# Designing a minibinder against guanylate kinase 1

The surface the binder covers on guanylate kinase 1, from Bilateria, takes in a helix, the neighbouring strands and the loops around them. The binder is a 93-residue miniprotein. All structures and outcomes here are computed, and no experiment backs them.

Target sequence: MSGPRPVVLSGPSGAGKSTLLKRLLQEHGSVFGFSVSHTTRDPRPGEENGKDYYFVTREVMQQDIAAGDFIEHAEFSGNLYGTSKAAVRAVQAMNRICVLDVDLQGVRNIKKTDLRPIYIFVQPPSLEVLVRALD

Starting binder: SVVEALLERAASLLNALFEIFKASPSEEASELLVQMSMALFALVDDKDVTIVDDDGNILFSAGFGGDPDSPFDREEIERNLERLEEFLRRARR

Computed backbone of the complex, before any changes:
Amino acid sequence: MSGPRPVVLSGPSGAGKSTLLKRLLQEHGSVFGFSVSHTTRDPRPGEENGKDYYFVTREVMQQDIAAGDFIEHAEFSGNLYGTSKAAVRAVQAMNRICVLDVDLQGVRNIKKTDLRPIYIFVQPPSLEVLVRALD
Amino acid sequence: SVVEALLERAASLLNALFEIFKASPSEEASELLVQMSMALFALVDDKDVTIVDDDGNILFSAGFGGDPDSPFDREEIERNLERLEEFLRRARR
Repeated sequence: MSGPRPVVLSGPSGAGKSTLLKRLLQEHGSVFGFSVSHTTRDPRPGEENGKDYYFVTREVMQQDIAAGDFIEHAEFSGNLYGTSKAAVRAVQAMNRICVLDVDLQGVRNIKKTDLRPIYIFVQPPSLEVLVRALD
Repeated sequence: SVVEALLERAASLLNALFEIFKASPSEEASELLVQMSMALFALVDDKDVTIVDDDGNILFSAGFGGDPDSPFDREEIERNLERLEEFLRRARR
């Protein structure tokens, strides 16, 4: 294991996850890091490849998903989104705690990998739902 | 007042932990940083927070919960502060 364990932040929309993430990064930016996601949508004006997203074609991303390069991925509005293993390991290589912001399906996907993160649930569902998600 | 004293104690100990992590990163220090940072944010922001390891064990649970008659779990926060103090004592060299 090279670098600190990743942290998975999960909670319902509007639970204040973004506020917590901003505070962590603002107050302790030398300790925490942000992984850059992949997407197949076109960049919007002002977005920069490698900062906002890694913008890739659907064909390339599907190949990389099949190769096992992603710890989680999902489709929304006809576009793929995902977090690559390499993006997480790049943050770990800088000796920073990588923070991943995902929903419960993302948690289930990450549980299937060998990342072994610490999971943080903000305003979690019942304990029974959390236990099932982490089986 | 009791809450303010707890927050000041937690903030002071957490700052010491961040300085140790910056100087000599370790997995134990990173886990404590995450747990204590989230405990402090839960207390400040009135958010329910549960921290779970990859095996499903609950490492920390704090916040105001869904019970309006018991909005604060001081004992859980104090327990986590004791864990941090023990780590800092072991880390002094």

The starting design, which has no reliable modelled pose, is the first lead. Edits always refer to binder positions.

## Mutant 1

Problem: With V to E at position 44 and D to S at position 54, is this mutant predicted to outperform the current lead?

Solution: Yes, and it becomes the lead. A credible pose appears, with E44 on helix 2 forming a salt bridge to target R23. In a loop, S54 hydrogen-bonds to target R5, rests against R116 and pairs its backbone with P117. Either edit, or both, could be responsible.

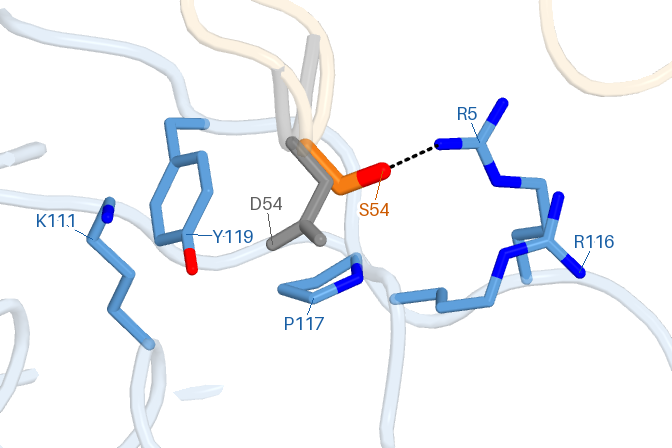
D to S at position 54 near target R5, R116 and P117, with the old side chain gray, the new one orange and target residues blue. In every panel, a dashed line is a polar contact in that particular model; the description keeps to bonds found in a majority of the models.

## Mutant 2

Problem: Might E to Q at position 31, F to L at 41 and V to A at 49 be expected to weaken binding?

Solution: Yes, much poorer binding is expected, and no dependable pose remains. On helix 2, Q31 lacks the charge that paired E31 with target R5, and L41 is smaller than the ring that lay against target L20, R23 and L24. Strand residue V49 made only glancing contact, so the helix edits are likelier causes.

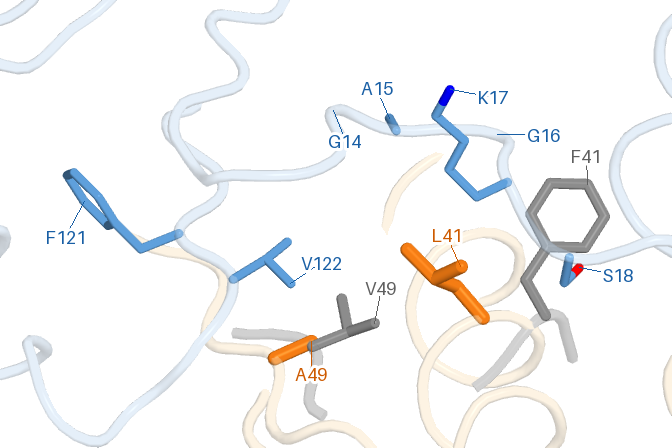
F to L at position 41 and V to A at 49, with target G14 to S18, F121 and V122.

## Mutant 3

Problem: Would F to E at position 21 and I to L at 58 disrupt predicted binding?

Solution: Yes, predicted binding falls and the pose becomes uncertain. F21 on helix 1 sat against target P4, V31 and I97, a nonpolar patch that probably suits a carboxylate poorly. Loop residue I58 only brushed target L127.

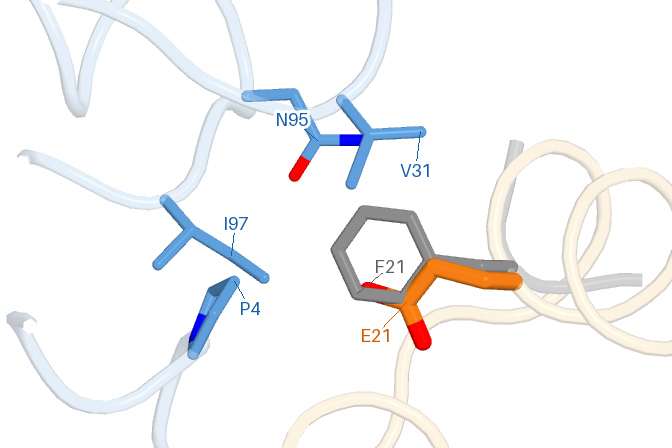
F to E at position 21, with target P4, V31 and I97.

## Mutant 4

Problem: Does a mutant with K to L at position 22, E to T at 31 and T to N at 50 beat the current lead in predicted binding?

Solution: No, it falls far short, with no trustworthy pose. K22 only grazed target S30 and V31, but T31 cannot keep the salt bridge to target R5. T50 paired its backbone with target F121, and asparagine generally favors strands less than threonine does.

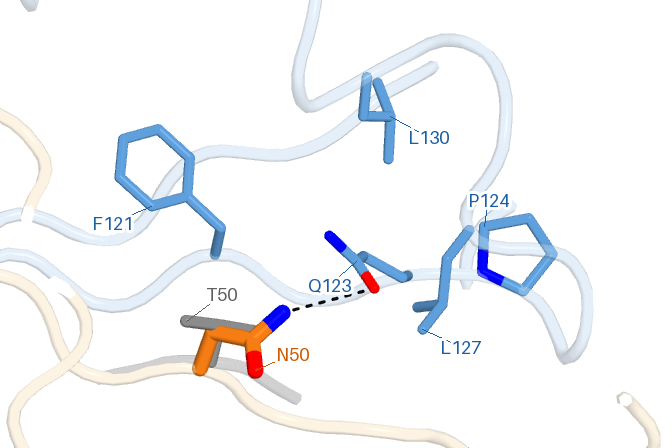
T to N at position 50, with target F121, Q123 and L130.

## Mutant 5

Problem: Might S to E at position 30 be expected to make binding poorer?

Solution: No; the model says it should bind better, and it takes the lead. On helix 2, serine touched only target I97. Glutamate also reaches target P4, R5 and I118, forming a salt bridge with R5 and a hydrogen bond to its backbone. That reach and charge apparently outweigh lost packing elsewhere, including binder V34 against target V7.

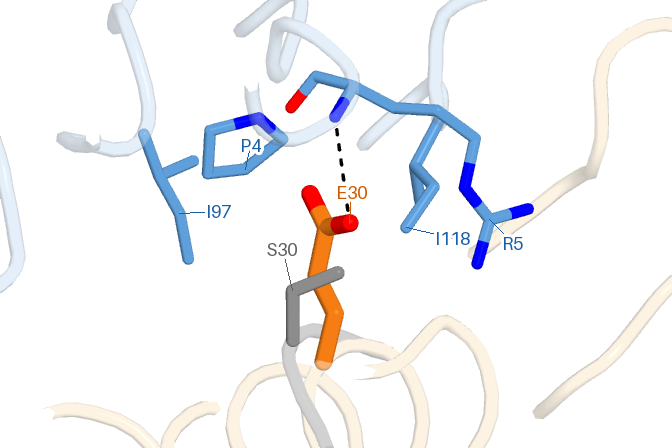
S to E at position 30, with target P4, R5, I97 and I118.

## Mutant 6

Problem: Would P to Q at position 25, K to Y at 47 and D to L at 48 disrupt binding in the model?

Solution: Yes, predicted binding is severely disrupted and no clear pose emerges. P25 skimmed target N95, K47 leaned on target Q123, and D48 paired backbones with Q123. Greasier side chains may be unwelcome at this polar strand entrance, though losing proline could also loosen its loop.

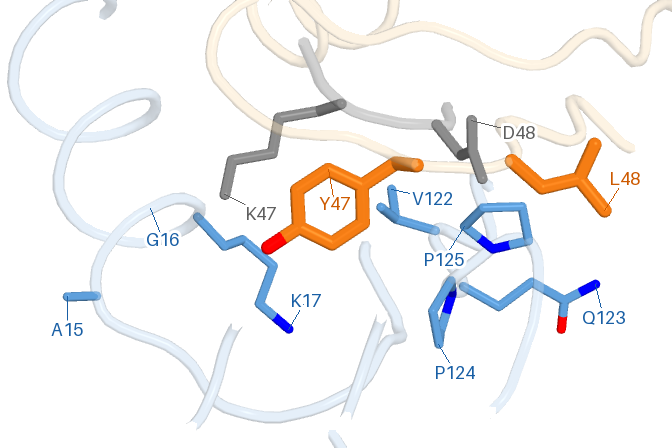
D to L at position 48 and K to Y at 47, with target V122, Q123 and P124.

## Mutant 7

Problem: Is a mutant with E to F at position 44 and V to M at 52 predicted to outdo the current lead?

Solution: No, it does far worse and has no settled pose. Phenylalanine cannot replace the salt bridge from E44 to target R23. V52 paired backbones with target Y119 and rested on F121 and L134, so the longer methionine may share the blame.

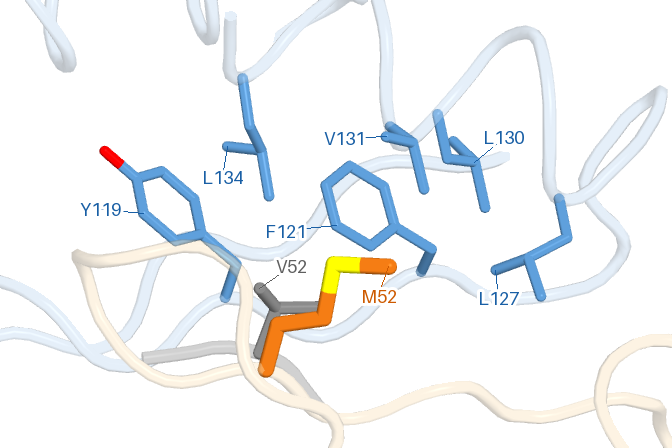
V to M at position 52, with target Y119, F121 and L134.

## Mutant 8

Problem: Should we expect poorer binding from E to A at position 30 and D to T at 53?

Solution: Yes, far poorer binding is expected, without a credible pose. Alanine has neither the charge nor the length that let E30 engage target R5. Loop residue D53 hardly met target P117 and Y119, which points toward position 30 without proving it.

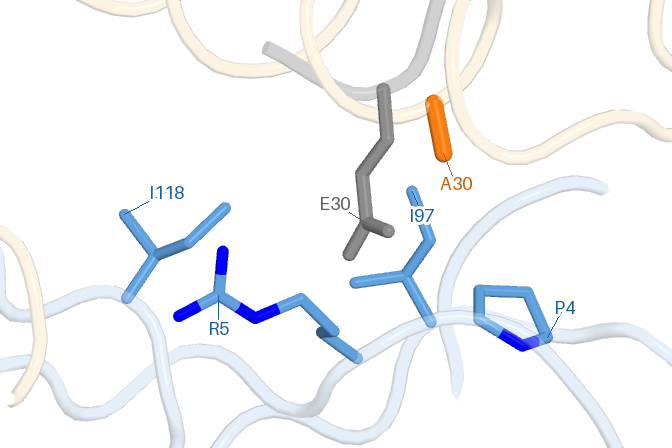
E to A at position 30, with target P4, R5, I97 and I118.

## Mutant 9

Problem: Would E to D at position 27 and D to G at 46 disrupt predicted binding?

Solution: No, they enhance predicted binding and are carried forward. E27 on helix 2 merely lay against target R5, whereas D27 adds a salt bridge and a backbone hydrogen bond. The shorter acid may position its charge better. G46 gives up a faint loop contact with target Q123, and binder T50 now meets target L130. Neither edit is tested alone.

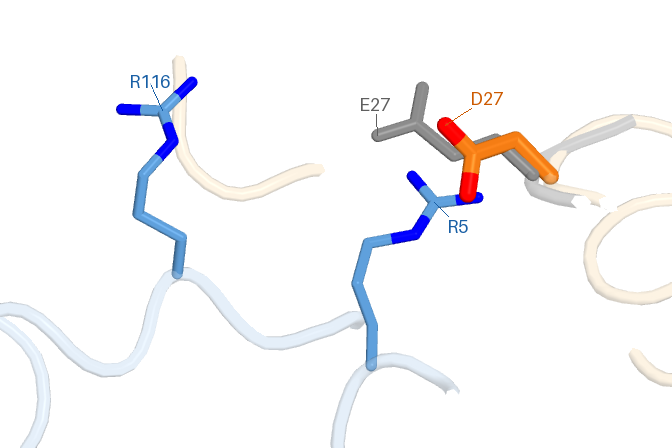
E to D at position 27, with target R5 and R116.

## Mutant 10

Problem: Does V to A at position 2 outperform the current lead in the model?

Solution: No, they perform alike, so the lead stays. Neither side chain at this end of helix 1 keeps contact with the target.

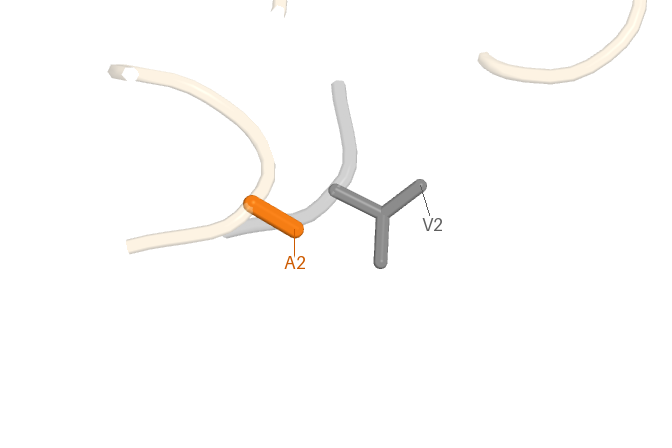
V to A at position 2, with the old binder laid onto the new pose and no target residue close enough to draw.

## Mutant 11

Problem: Might L to V at position 43 and K to I at 47 be expected to bind more poorly?

Solution: Yes, a large drop is expected, and the pose is no longer reliable. Isoleucine replaces the flexible, charged lysine beside target Q123. L43 had no lasting target contact, though valine could weaken helix 2. The contacts alone do not explain so large a loss.

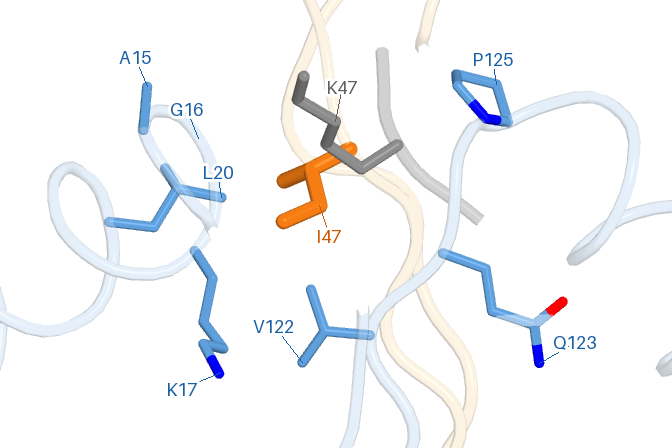
K to I at position 47, with target V122, Q123 and P125.

## Mutant 12

Problem: Would E to S at position 30 and S to D at 54 upset modelled binding?

Solution: Yes, modelled binding suffers greatly and the pose shifts. S30 keeps only target I97, while D54 leaves target R116 and P117 for a salt bridge with K111 and contact with F121. Binder D27 loses its backbone hydrogen bond to target R5, and binder E31 its salt bridge. New packing by binder V34 and M38 apparently cannot compensate.

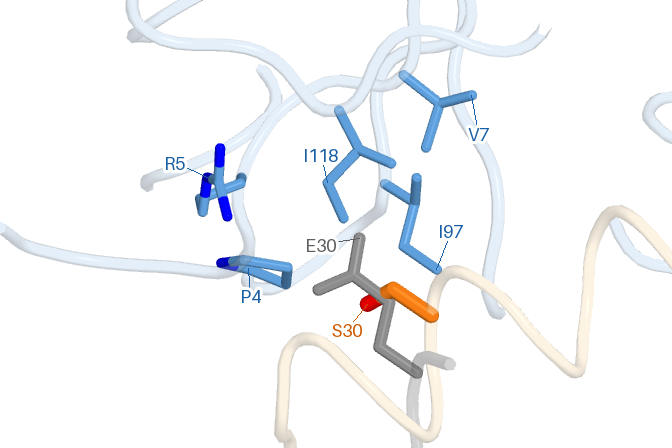
E to S at position 30, with target P4, R5, I97 and I118.

## Mutant 13

Problem: With E to L at position 30, V to E at 52 and S to D at 54, is this mutant predicted to surpass the current lead?

Solution: No, it underperforms by a wide margin and lacks a dependable pose. Leucine offers bulk but no charge for target R5, and D54 replaces the serine that hydrogen-bonded to target R116. E52 puts a charge by target F121 and L134, but its own effect cannot be separated here.

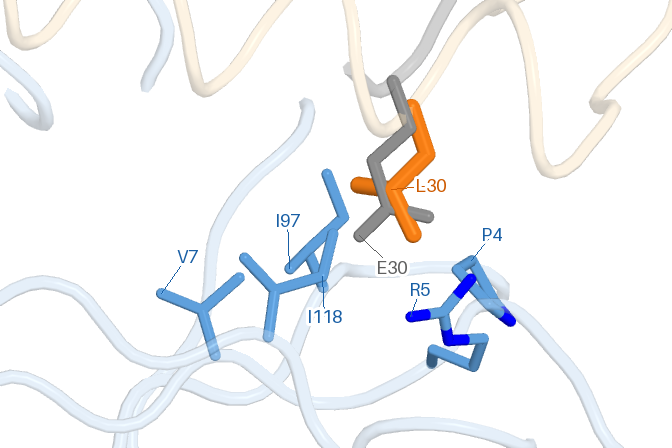
E to L at position 30, with target P4, R5, I97 and I118.

## Mutant 14

Problem: Might F to V at position 18, K to E at 47 and D to E at 48 be expected to weaken binding?

Solution: No; predicted binding is similar, and the lead is unchanged. On helix 1, V18 keeps target V31 but loses H28 and F32, while binder L14 picks up H28. E47 touches target V122 and hydrogen-bonds to Q123, and E48 preserves the backbone pairing with Q123. These polar replacements seem tolerated.

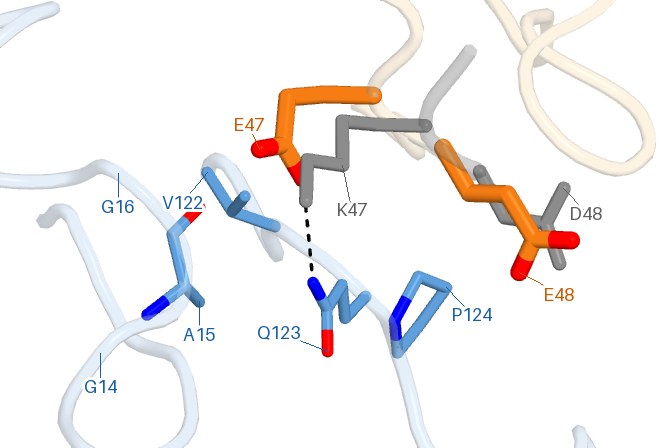
D to E at position 48 and K to E at 47, with target V122, Q123 and P124.

## Mutant 15

Problem: Would E to Y at position 30 and D to W at 53 disrupt predicted binding?

Solution: Yes, predicted binding drops sharply, leaving no convincing pose. Tyrosine cannot form a salt bridge with target R5 and may crowd that site. Tryptophan adds bulk where D53 only brushed target P117 and Y119.

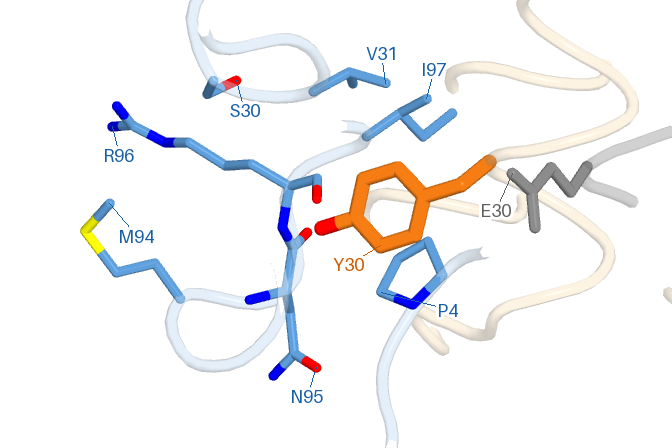
E to Y at position 30, laid onto the earlier design's pose, with target P4, N95 and I97.

## Mutant 16

Problem: Do N to T at position 15 and L to F at 33 outperform the current lead in predicted binding?

Solution: No, the mutant does far worse and its pose is unresolved. N15 on helix 1 scarcely reached target H28, while L33 on helix 2 nestled against target F32. A rigid ring may not fit there, or threonine may unsettle helix 1.

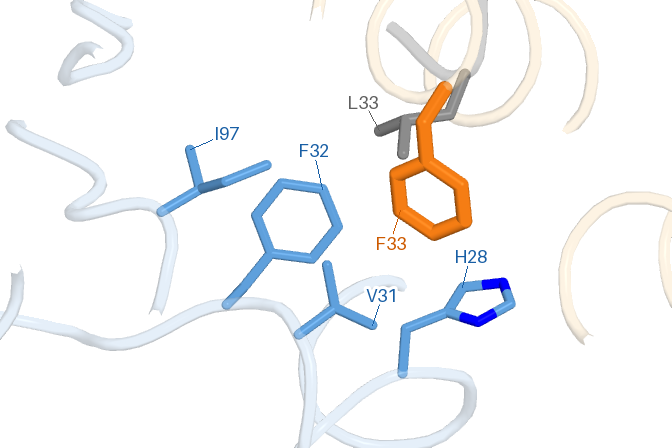
L to F at position 33, with target H28, V31 and F32.

## Mutant 17

Problem: Might F to I at position 18, S to T at 37 and V to E at 52 be expected to bind more poorly?

Solution: No; it is predicted to bind better and becomes the lead. I18 only grazes target H28, S30 and V31, where F18 made fuller contact, and T37 newly brushes target L24, H28 and F32. E52 keeps the backbone pairing with target Y119 and contact with F121, but loses L134.

Binder L33 gains target V31 and binder M38 gains target L24, while binder K47 and T50 lose some packing. The helices may settle more snugly, though no single edit can take the credit. E52 is tolerated here, suggesting that mutant 13 suffered from its other edits.

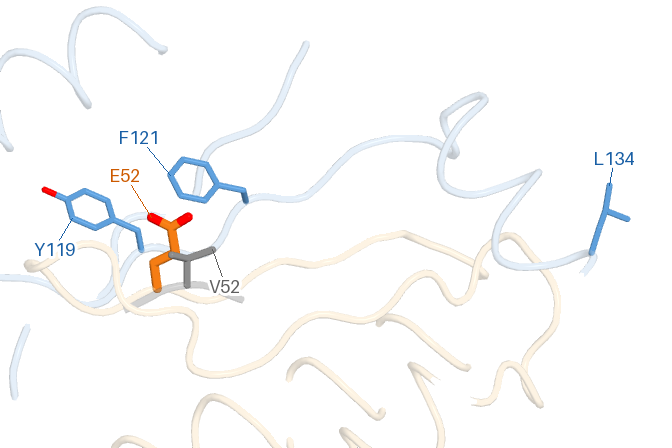
V to E at position 52, with target Y119, F121 and L134.

## Mutant 18

Problem: Would D to N at position 48 disrupt modelled binding?

Solution: No, modelled binding looks undisturbed, and the lead stands. N48 keeps the backbone pairing with target Q123 and also rests against it, so the negative charge seems dispensable.

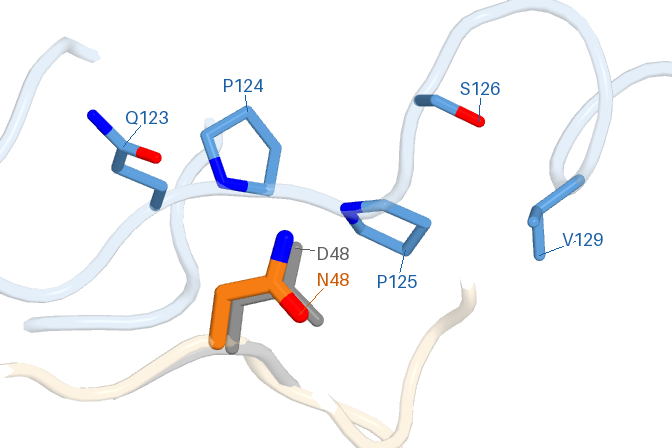
D to N at position 48, with target Q123, P124 and P125.

## Mutant 19

Problem: Is S to R at position 70 predicted to outperform the current lead?

Solution: No, they perform alike, and the edit is not kept. This loop position holds no steady contact with the target before or after.

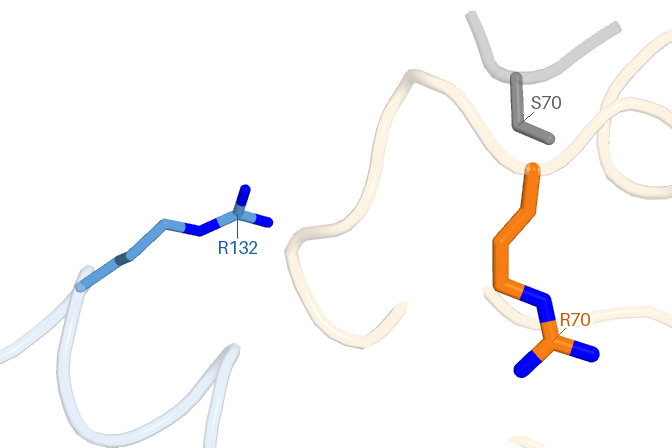
S to R at position 70, with target R132.

## What does this target want from a binder?

The best design is mutant 17, which also carries the edits of mutants 1, 5 and 9. It has a confidently modelled interface and is predicted to bind far better than the start.

Final binder: SVVEALLERAASLLNALIEIFKASPSDEAEELLVQMTMALFALEDGKDVTIEDSDGNILFSAGFGGDPDSPFDREEIERNLERLEEFLRRARR

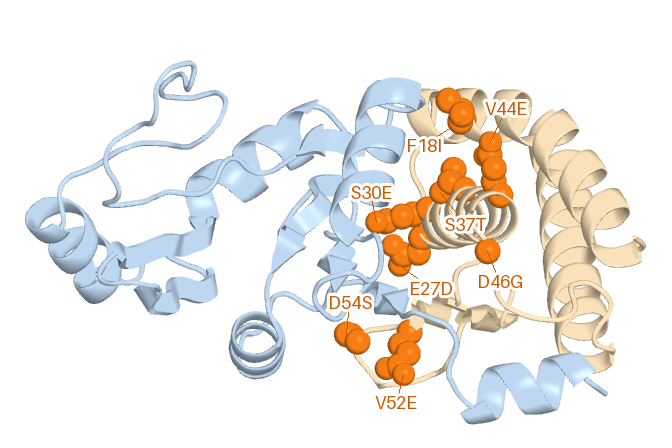
The whole final complex, with the target pale blue, the binder pale orange and side chains that differ from the start as orange spheres.

The predictions favor acids facing the target's arginines: binder D27, E30 and E31 at R5, E44 and D45 at R23, and D55 at R116, beside a small polar S54. Glutamate at position 30 has the clearest support, since it helps as a lone edit.

They also favor nonpolar packing, with binder F21 on target P4, V31 and I97, and binder L33, V34, M38 and F41 across target L20, L24, V31, F32, I118 and I120. Binder positions 48, 50, 52 and 54 pair backbones with target Q123, F121, Y119 and P117, and polar side chains are accepted at each.

The predictions argue against removing the acids at 30, 31 or 44, charging position 21, shrinking 41, enlarging 33, restoring aspartate at 54, or placing hydrophobic residues at 47 and 48. These warnings come from combined edits, so each remains an inference.